Nanobody substitutions at the surface of a glutaredoxin domain

The target was a glutaredoxin domain-containing protein from Bacillales.

Target sequence: MNKQVIVYSAQGCNECNMVKQMLTQEGIPFEVRDVLANPEYQQEVEKFGFMGIPVTVVEDQAVKGFNPDELKKLVELARN

Starting nanobody, numbered sequentially like the target rather than by an antibody scheme: EVQLVESGGGLVQAGGSLRLSCVASGITLENYGIAWYRQPPGNERDWVATILFTKLKYADSVKGRFTVSRDNAKNTLYLQMNSLEPEDTATYYCWDEMNKIWGQGTLVTVSS

Structure prediction before any mutation:
């Protein structure tokens, strides 16, 4: 069973869509957290130290932006 | 390619106002935290203000005088500067922390 994967995202965010597409192609379920509709999710992104979206999180590890190599490391973490 | 281009600088008398613009290309500004910095002649760049999503923060030295706003349709960040003082003289830059991109800057000179 995969670990929880969270994608901080917003409508109209092309890089966010690329992350979601990659996770879908990898067969990884994920929760979307819309930061423009929900101020509490903005605070969560700030807690990781990032100044924008997308941010993809598994446990205490986070990847900023669309970075395929780093995202593949998160996918591997989620599968274990 | 991500680019930030500032404009609107110039010479203004103390007590006056000026509005700076930062136009972005290659990113959607609303998705990124963008900051204004300023560099007085012969000094380091100092943080002025930041907008991240809907949250605004200001340096104590500019609170109440400077206002940041964003026009998402124009992909442009603004810095409205009121009650300008000679100490506000600097080159003003916008900064994208996520992508590590500086604009080229726009010079503001406040005369006494």
């Amino acid at each position: 069973m995969n670990k929880q994967v969270i994608v901080y995202s917003a409508q109209g965010c092309n890089e966010c869509n690329m992350v979601k597409q990659m996770l879908t192609q990898e067969g990884i379920p994920f929760e979307v957290r819309d930061v423009l509709a929900n101020p509490e999710y903005q605070q969560e992104v700030e807690k990781f130290g990032f100044m924008g979206i997308p941010v993809t999180v598994v446990e205490d590890q986070a990847v900023k932006g669309f970075n395929p190599d780093e995202l593949k490391k998160l996918v591997e973490l989620a599968r274990n | 390619e991500v680019q930030l281009v500032e404009s609107g600088g110039g010479l203004v008398q103390a007590g006056g106002s000026l509005r700076l613009s930062c136009v972005a290309s290659g990113i959607t500004l609303e998705n990124y935290g963008i900051a204004w910095y300023r560099q007085p002649p012969g000094n380091e760049r100092d943080w002025v203000a930041t907008i991240l999503f809907t949250k605004l923060k200001y340096a104590d030295s500019v609170k109440g005088r400077f206002t940041v706003s964003r026009d998402n349709a124009k992909n442009t960040l603004y810095l409205q500067m009121n009650s300008l003082e000679p100490e506000d003289t600097a080159t003003y830059y916008c900064w994208d922390e996520m992508n590590k991109i500086w604009g080229q800057g726009t010079l503001v000179t406040v005369s006494s």

All structures and effects on binding described here were computed, not measured in a laboratory.

1. The first round made the substitution G33->S in the binder's CDR1, where the glycine formed a backbone-to-backbone hydrogen bond with target M51. Predicted engagement fell relative to the starting design, which remained the template, meaning the best design so far. The variant could not be placed reliably on the target. Such a close backbone approach may have left little room for a side chain.

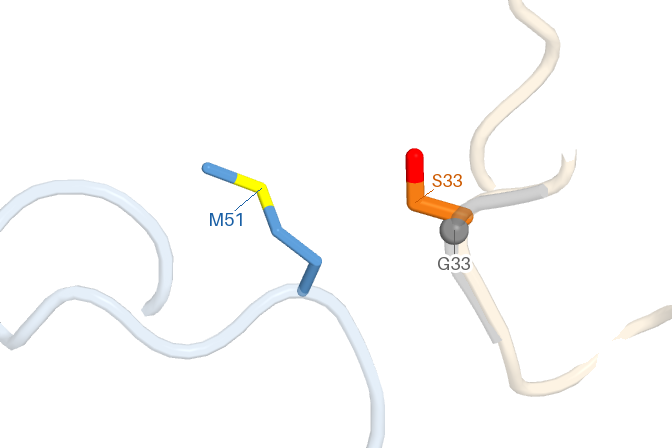
G33->S beside target M51, with the old residue in gray, the new in orange and the target in blue. Only one of the repeated predictions is pictured each time, with dashes for its possible hydrogen bonds; the text follows the consensus of the predictions, so the two can differ.

2. F53->Y added a hydroxyl to a CDR2 ring that lay among target V35, L36, Q42, V45, G52 and I53. Following this substitution, the nanobody was predicted to bind more weakly. No dependable arrangement of the complex emerged, but burying a polar group in this largely nonpolar site could plausibly have been costly.

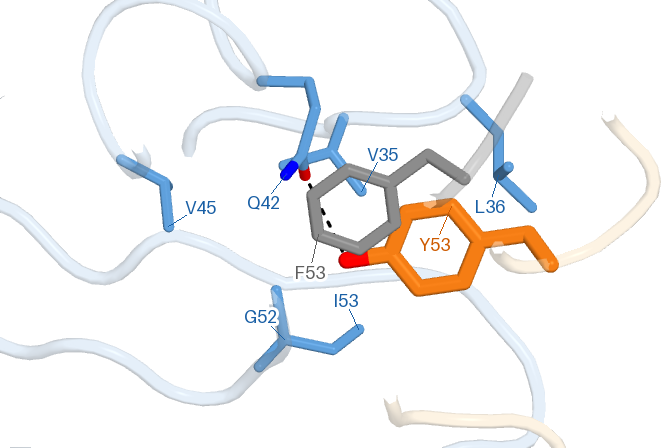
F53->Y among target V35, L36, Q42, V45, G52 and I53.

3. T50->I replaced a CDR2 threonine that only grazed target M51. In the modelled comparison, the variant underperformed the template. Its position on the target was uncertain, and so slight an original contact did not explain the loss.

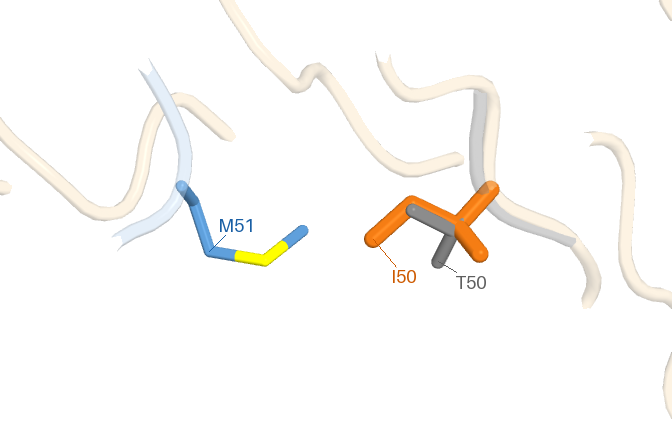
T50->I, overlaid on the template's pose, with target M51.

4. T54->D put a carboxylate in CDR2 where threonine had made a hydrogen bond to target Q42. The mutant was expected to bind less tightly than the template. Its contacts could not be assigned. Aspartate may have disturbed that bond or brought unwelcome negative charge toward the target helix bearing E46.

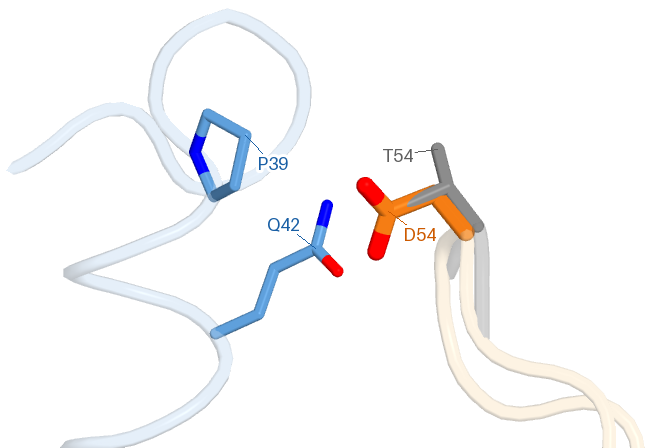
T54->D, overlaid on the template's pose, with target P39 and Q42.

5. Y32->S shortened a CDR1 residue that was hydrogen-bonded to target E15. The computed effect was reduced engagement, with no well-defined binding mode. Serine retained a hydroxyl, but presumably could not hold it as far from the backbone as the tyrosine ring had.

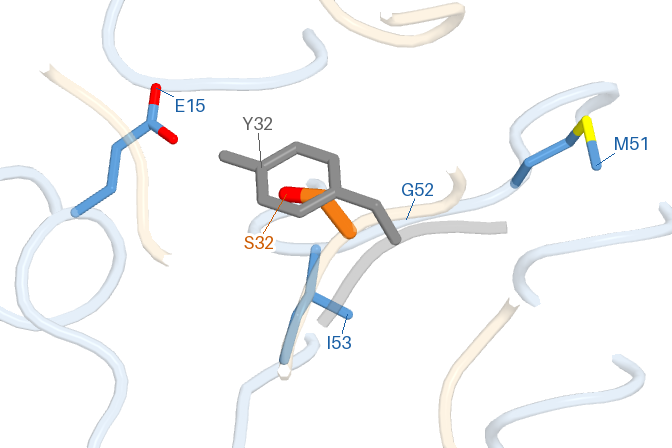
Y32->S with target E15, M51, G52 and I53.

6. L52->T exchanged a CDR2 leucine resting against target E46 and M51 for a smaller, more polar residue. After this change, predicted binding was weaker. The new geometry was unresolved, although threonine probably offered too little nonpolar surface to cover the methionine.

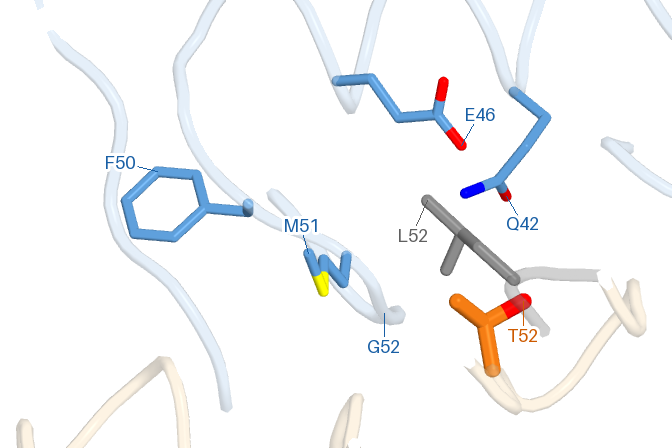
L52->T with target Q42, E46, F50, M51 and G52.

7. Y32->V replaced the binder's hydrogen-bond partner for target E15 with a small, branched hydrocarbon. The prediction placed this variant below the template and gave it no trustworthy orientation. Valine's side chain could not donate a hydrogen bond, which may have accounted for the decline.

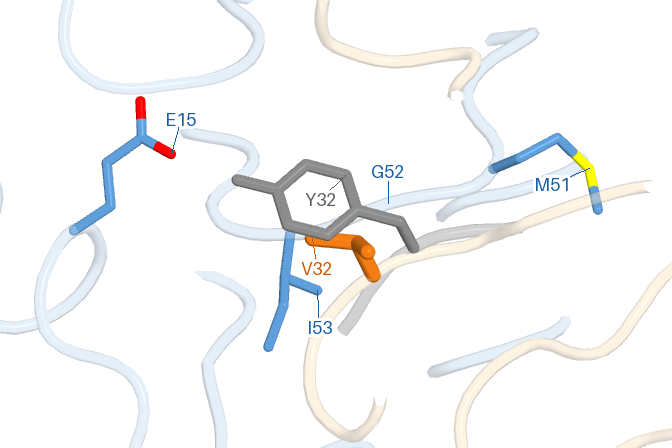
Y32->V with target E15, M51, G52 and I53.

8. M98->N altered a CDR3 residue that touched target M51, G52 and K64 and made a backbone hydrogen bond to K64. The mutant was expected to hold the target less firmly than the template did. Its contacts remained uncertain, but a short polar amide was probably a poor substitute for methionine's long nonpolar chain.

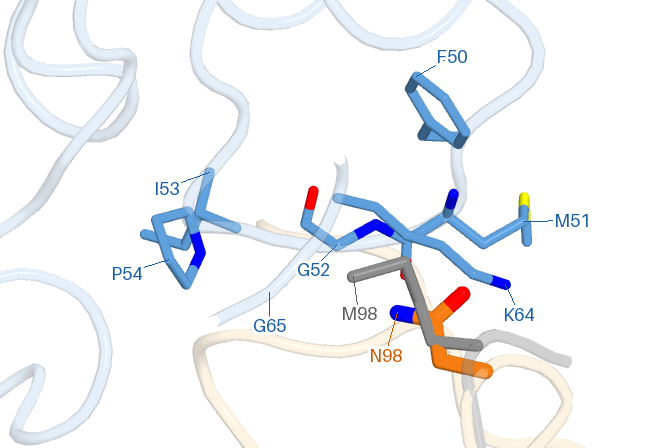
M98->N with target M51, G52, K64 and their neighbors.

9. E97->Y introduced an aromatic ring in CDR3 where glutamate had lain against target M51. Modelled engagement was reduced relative to the template, and the variant found no convincing placement. The ring may have been too bulky or rigid for the space that the flexible glutamate occupied.

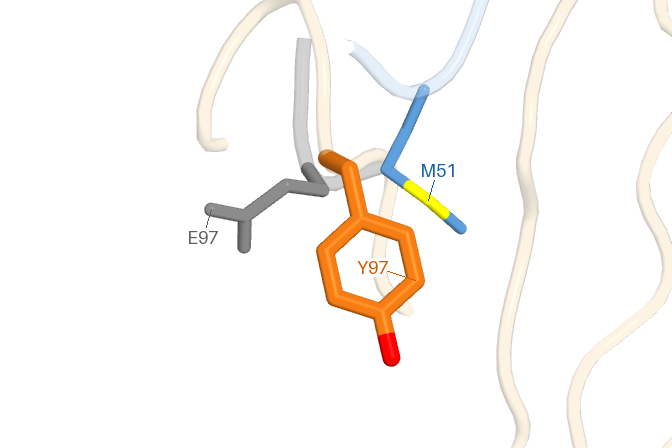
E97->Y, overlaid on the template's pose, with target M51.

10. L52->R placed a positive charge at the binder position adjoining target E46 and M51. With arginine there, the nanobody was predicted to bind more weakly. No reliable structure supported a salt bridge to E46. Binder K55 already paired with that glutamate in the template, and nonpolar contact with M51 was probably the more useful role for position 52.

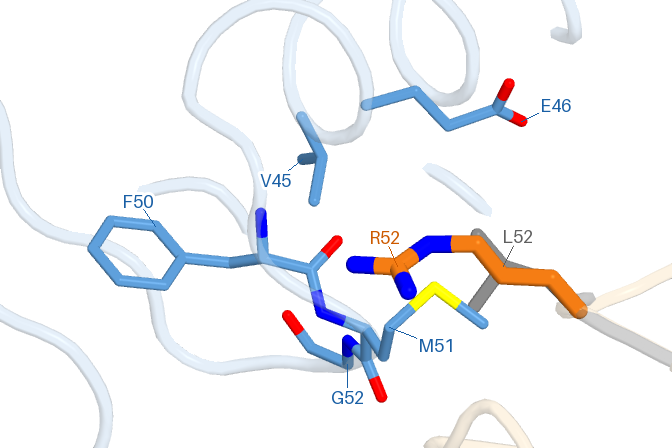
L52->R, overlaid on the template's pose, with target E46, M51 and their neighbors.

11. Y32->L substituted a sizeable aliphatic side chain for the tyrosine bonded to target E15. The variant fell short of the template in the calculation, and its interface was poorly defined. Hydrophobic bulk alone apparently did not replace what tyrosine supplied.

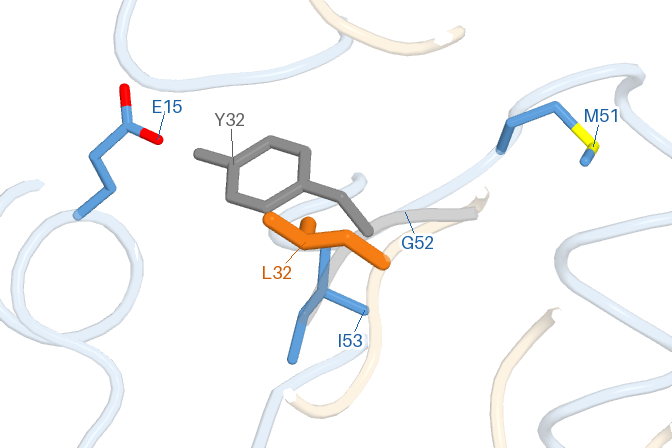
Y32->L, overlaid on the template's pose, with target E15, M51, G52 and I53.

12. Y32->F kept the ring of the same E15-bonded tyrosine and removed only its hydroxyl. This mutant was expected to bind less well than the template. Although its contacts could not be established, so small a change pointed to the hydroxyl, and probably its hydrogen bond, as important in the starting design.

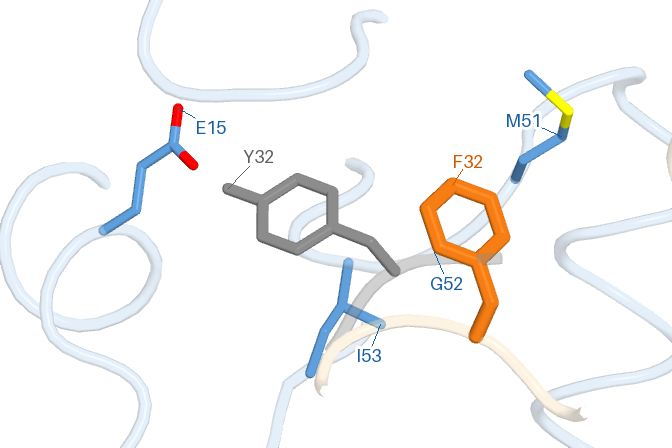
Y32->F with target E15, M51, G52 and I53.

13. N31->D changed an amide to a carboxylate in CDR1, where asparagine touched target C13 and I53 and shared a backbone-to-backbone hydrogen bond with I53. The predicted effect was a loss of engagement, with the bound position left in doubt. Because the two side chains were nearly the same shape, the likely cost was placing a charge against an uncharged surface.

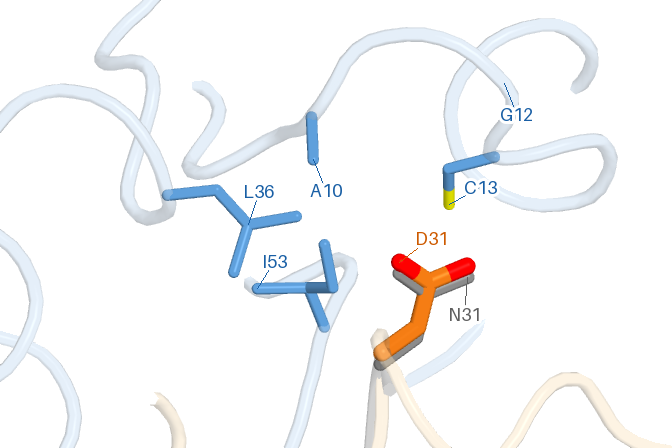
N31->D, overlaid on the template's pose, with target A10, G12, C13, L36 and I53.

14. M98->F put an aromatic ring in place of the methionine that contacted target M51, G52 and K64. Following this substitution, the nanobody was predicted to bind more strongly, and it became the new template. F98 preserved those contacts and the backbone hydrogen bond to K64 while also reaching target I53 and G65. The broad, flat ring appeared to cover this patch more fully than methionine had, without the polarity of asparagine.

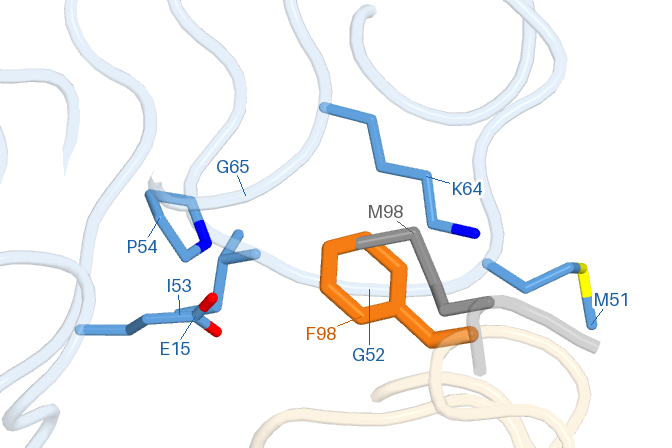
M98->F with target M51, G52, I53, K64, G65 and nearby residues.

15. N31->F was made in the template carrying F98, where the asparagine touched target I53 and was hydrogen-bonded to it through their backbones. The variant far outperformed the template in the prediction and took its place. F31 kept both interactions and spread across target A10, G12, C13 and L36. These small or nonpolar residues probably offered a surface on which a ring could lie closely and exclude water, a reading consistent with the earlier result for aspartate.

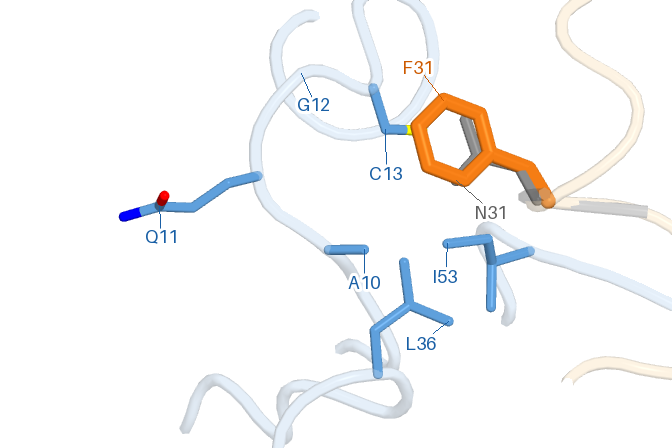
N31->F with target A10, Q11, G12, C13, L36 and I53.

16. L52->I, made in the template carrying F31 and F98, shifted the branch point of the side chain next to target E46 and M51. The mutant was expected to bind about as well as the template, which was retained. I52 still touched M51 but no longer E46, suggesting that nonpolar contact with the methionine was the part that mattered.

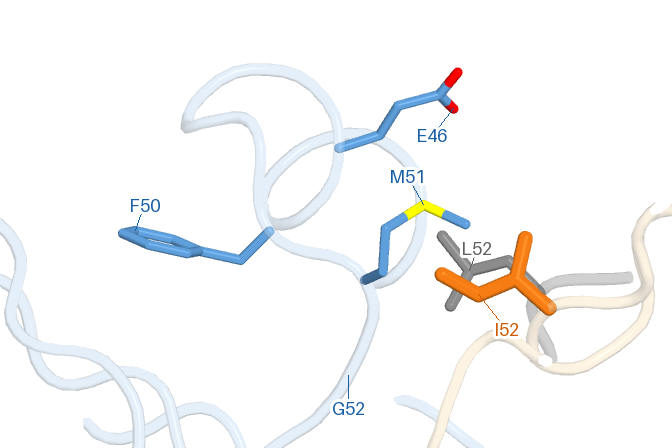
L52->I with target E46, F50, M51 and G52.

17. L52->K replaced that same leucine, still against target E46 and M51, with a flexible, positively charged residue. Computed engagement dropped sharply, and no credible bound arrangement was obtained. As with arginine, any attraction to E46 seemed unable to repay the cost of putting a charge beside M51.

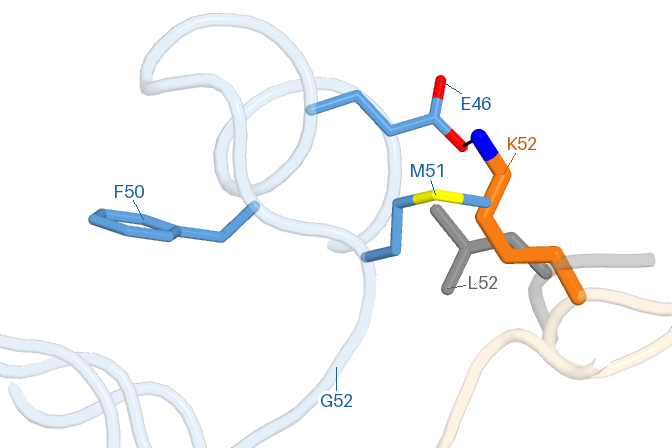
L52->K with target E46, F50, M51 and G52.

18. E97->P introduced proline at the CDR3 position bordering target M51. After this substitution, predicted binding was much weaker. P97 still touched M51, so the contacts did not explain the loss. Proline restricts the backbone and lacks an amide hydrogen, and it may have strained the loop that presented binder F98.

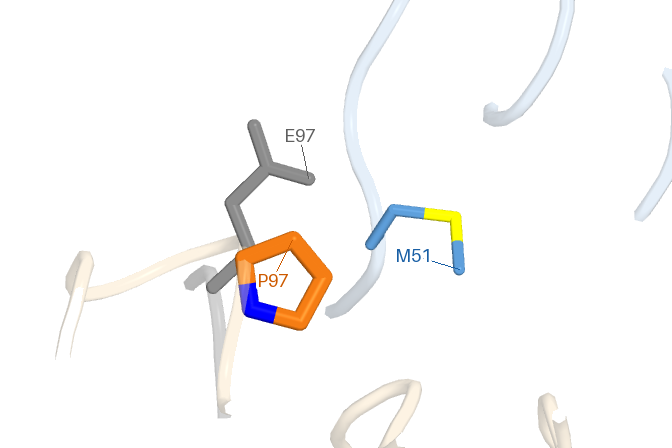
E97->P beside target M51.

19. E30->Y exchanged a CDR1 glutamate lying against target L36 for tyrosine. The variant trailed the template in the prediction and was not kept. Y30 maintained the contact with L36, but binder F53 lost its contact with target I53. The larger residue may have shifted the fit of the neighboring CDR2 loop.

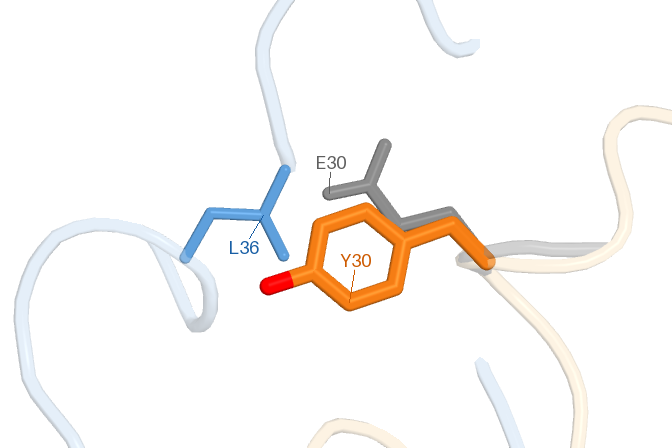
E30->Y beside target L36.

The best design was the template established in round 15, carrying N31->F and M98->F. It was predicted to bind far better than the starting nanobody, although confidence in its modelled interface was only moderate.

Final sequence: EVQLVESGGGLVQAGGSLRLSCVASGITLEFYGIAWYRQPPGNERDWVATILFTKLKYADSVKGRFTVSRDNAKNTLYLQMNSLEPEDTATYYCWDEFNKIWGQGTLVTVSS

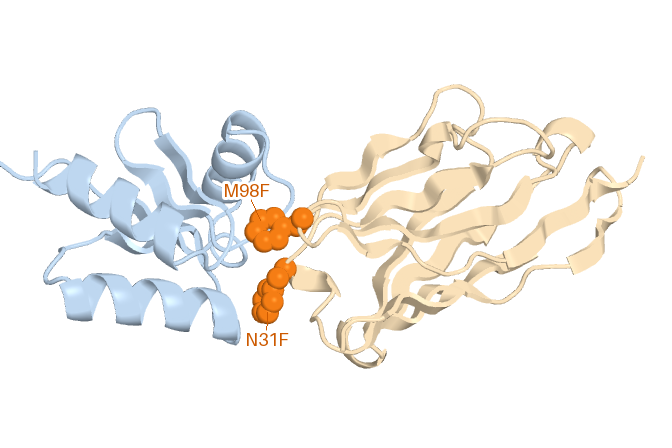
The final complex, with the target in pale blue, the binder in pale orange and the side chains from N31->F and M98->F as orange spheres.

Taken together, the predictions favored three binder phenylalanines gathered around target I53. F31 covered target A10, G12, C13 and L36; F53 lay among V35, L36, Q42, V45 and G52; and F98 spanned M51 through P54, along with K64 and G65. Backbone hydrogen bonds accompanied this packing, linking binder positions 31, 33 and 98 to target I53, M51 and K64, respectively. Next to target M51, the preferred binder residues were glycine at 33, leucine or isoleucine at 52, and the original T50 and E97.

The final model also retained a hydrogen bond from binder T54 to target Q42 and a salt bridge from binder K55 to target E46, though K55 was never varied. Tyrosine was favored at binder position 32 in the starting design, but its bond to target E15 was absent from the final model, leaving its later importance uncertain. Binder K100 lay near the like charge of target K64, a possible liability that went untested.

The predictions disfavored a negative charge at binder position 31 or 54, a positive charge at 52, and added polarity at 52, 53 or 98. They also disfavored proline at 97 and tyrosine at 30 or 97. New aromatic rings helped only where they widened the contact with the target while preserving the backbone hydrogen bond already in place.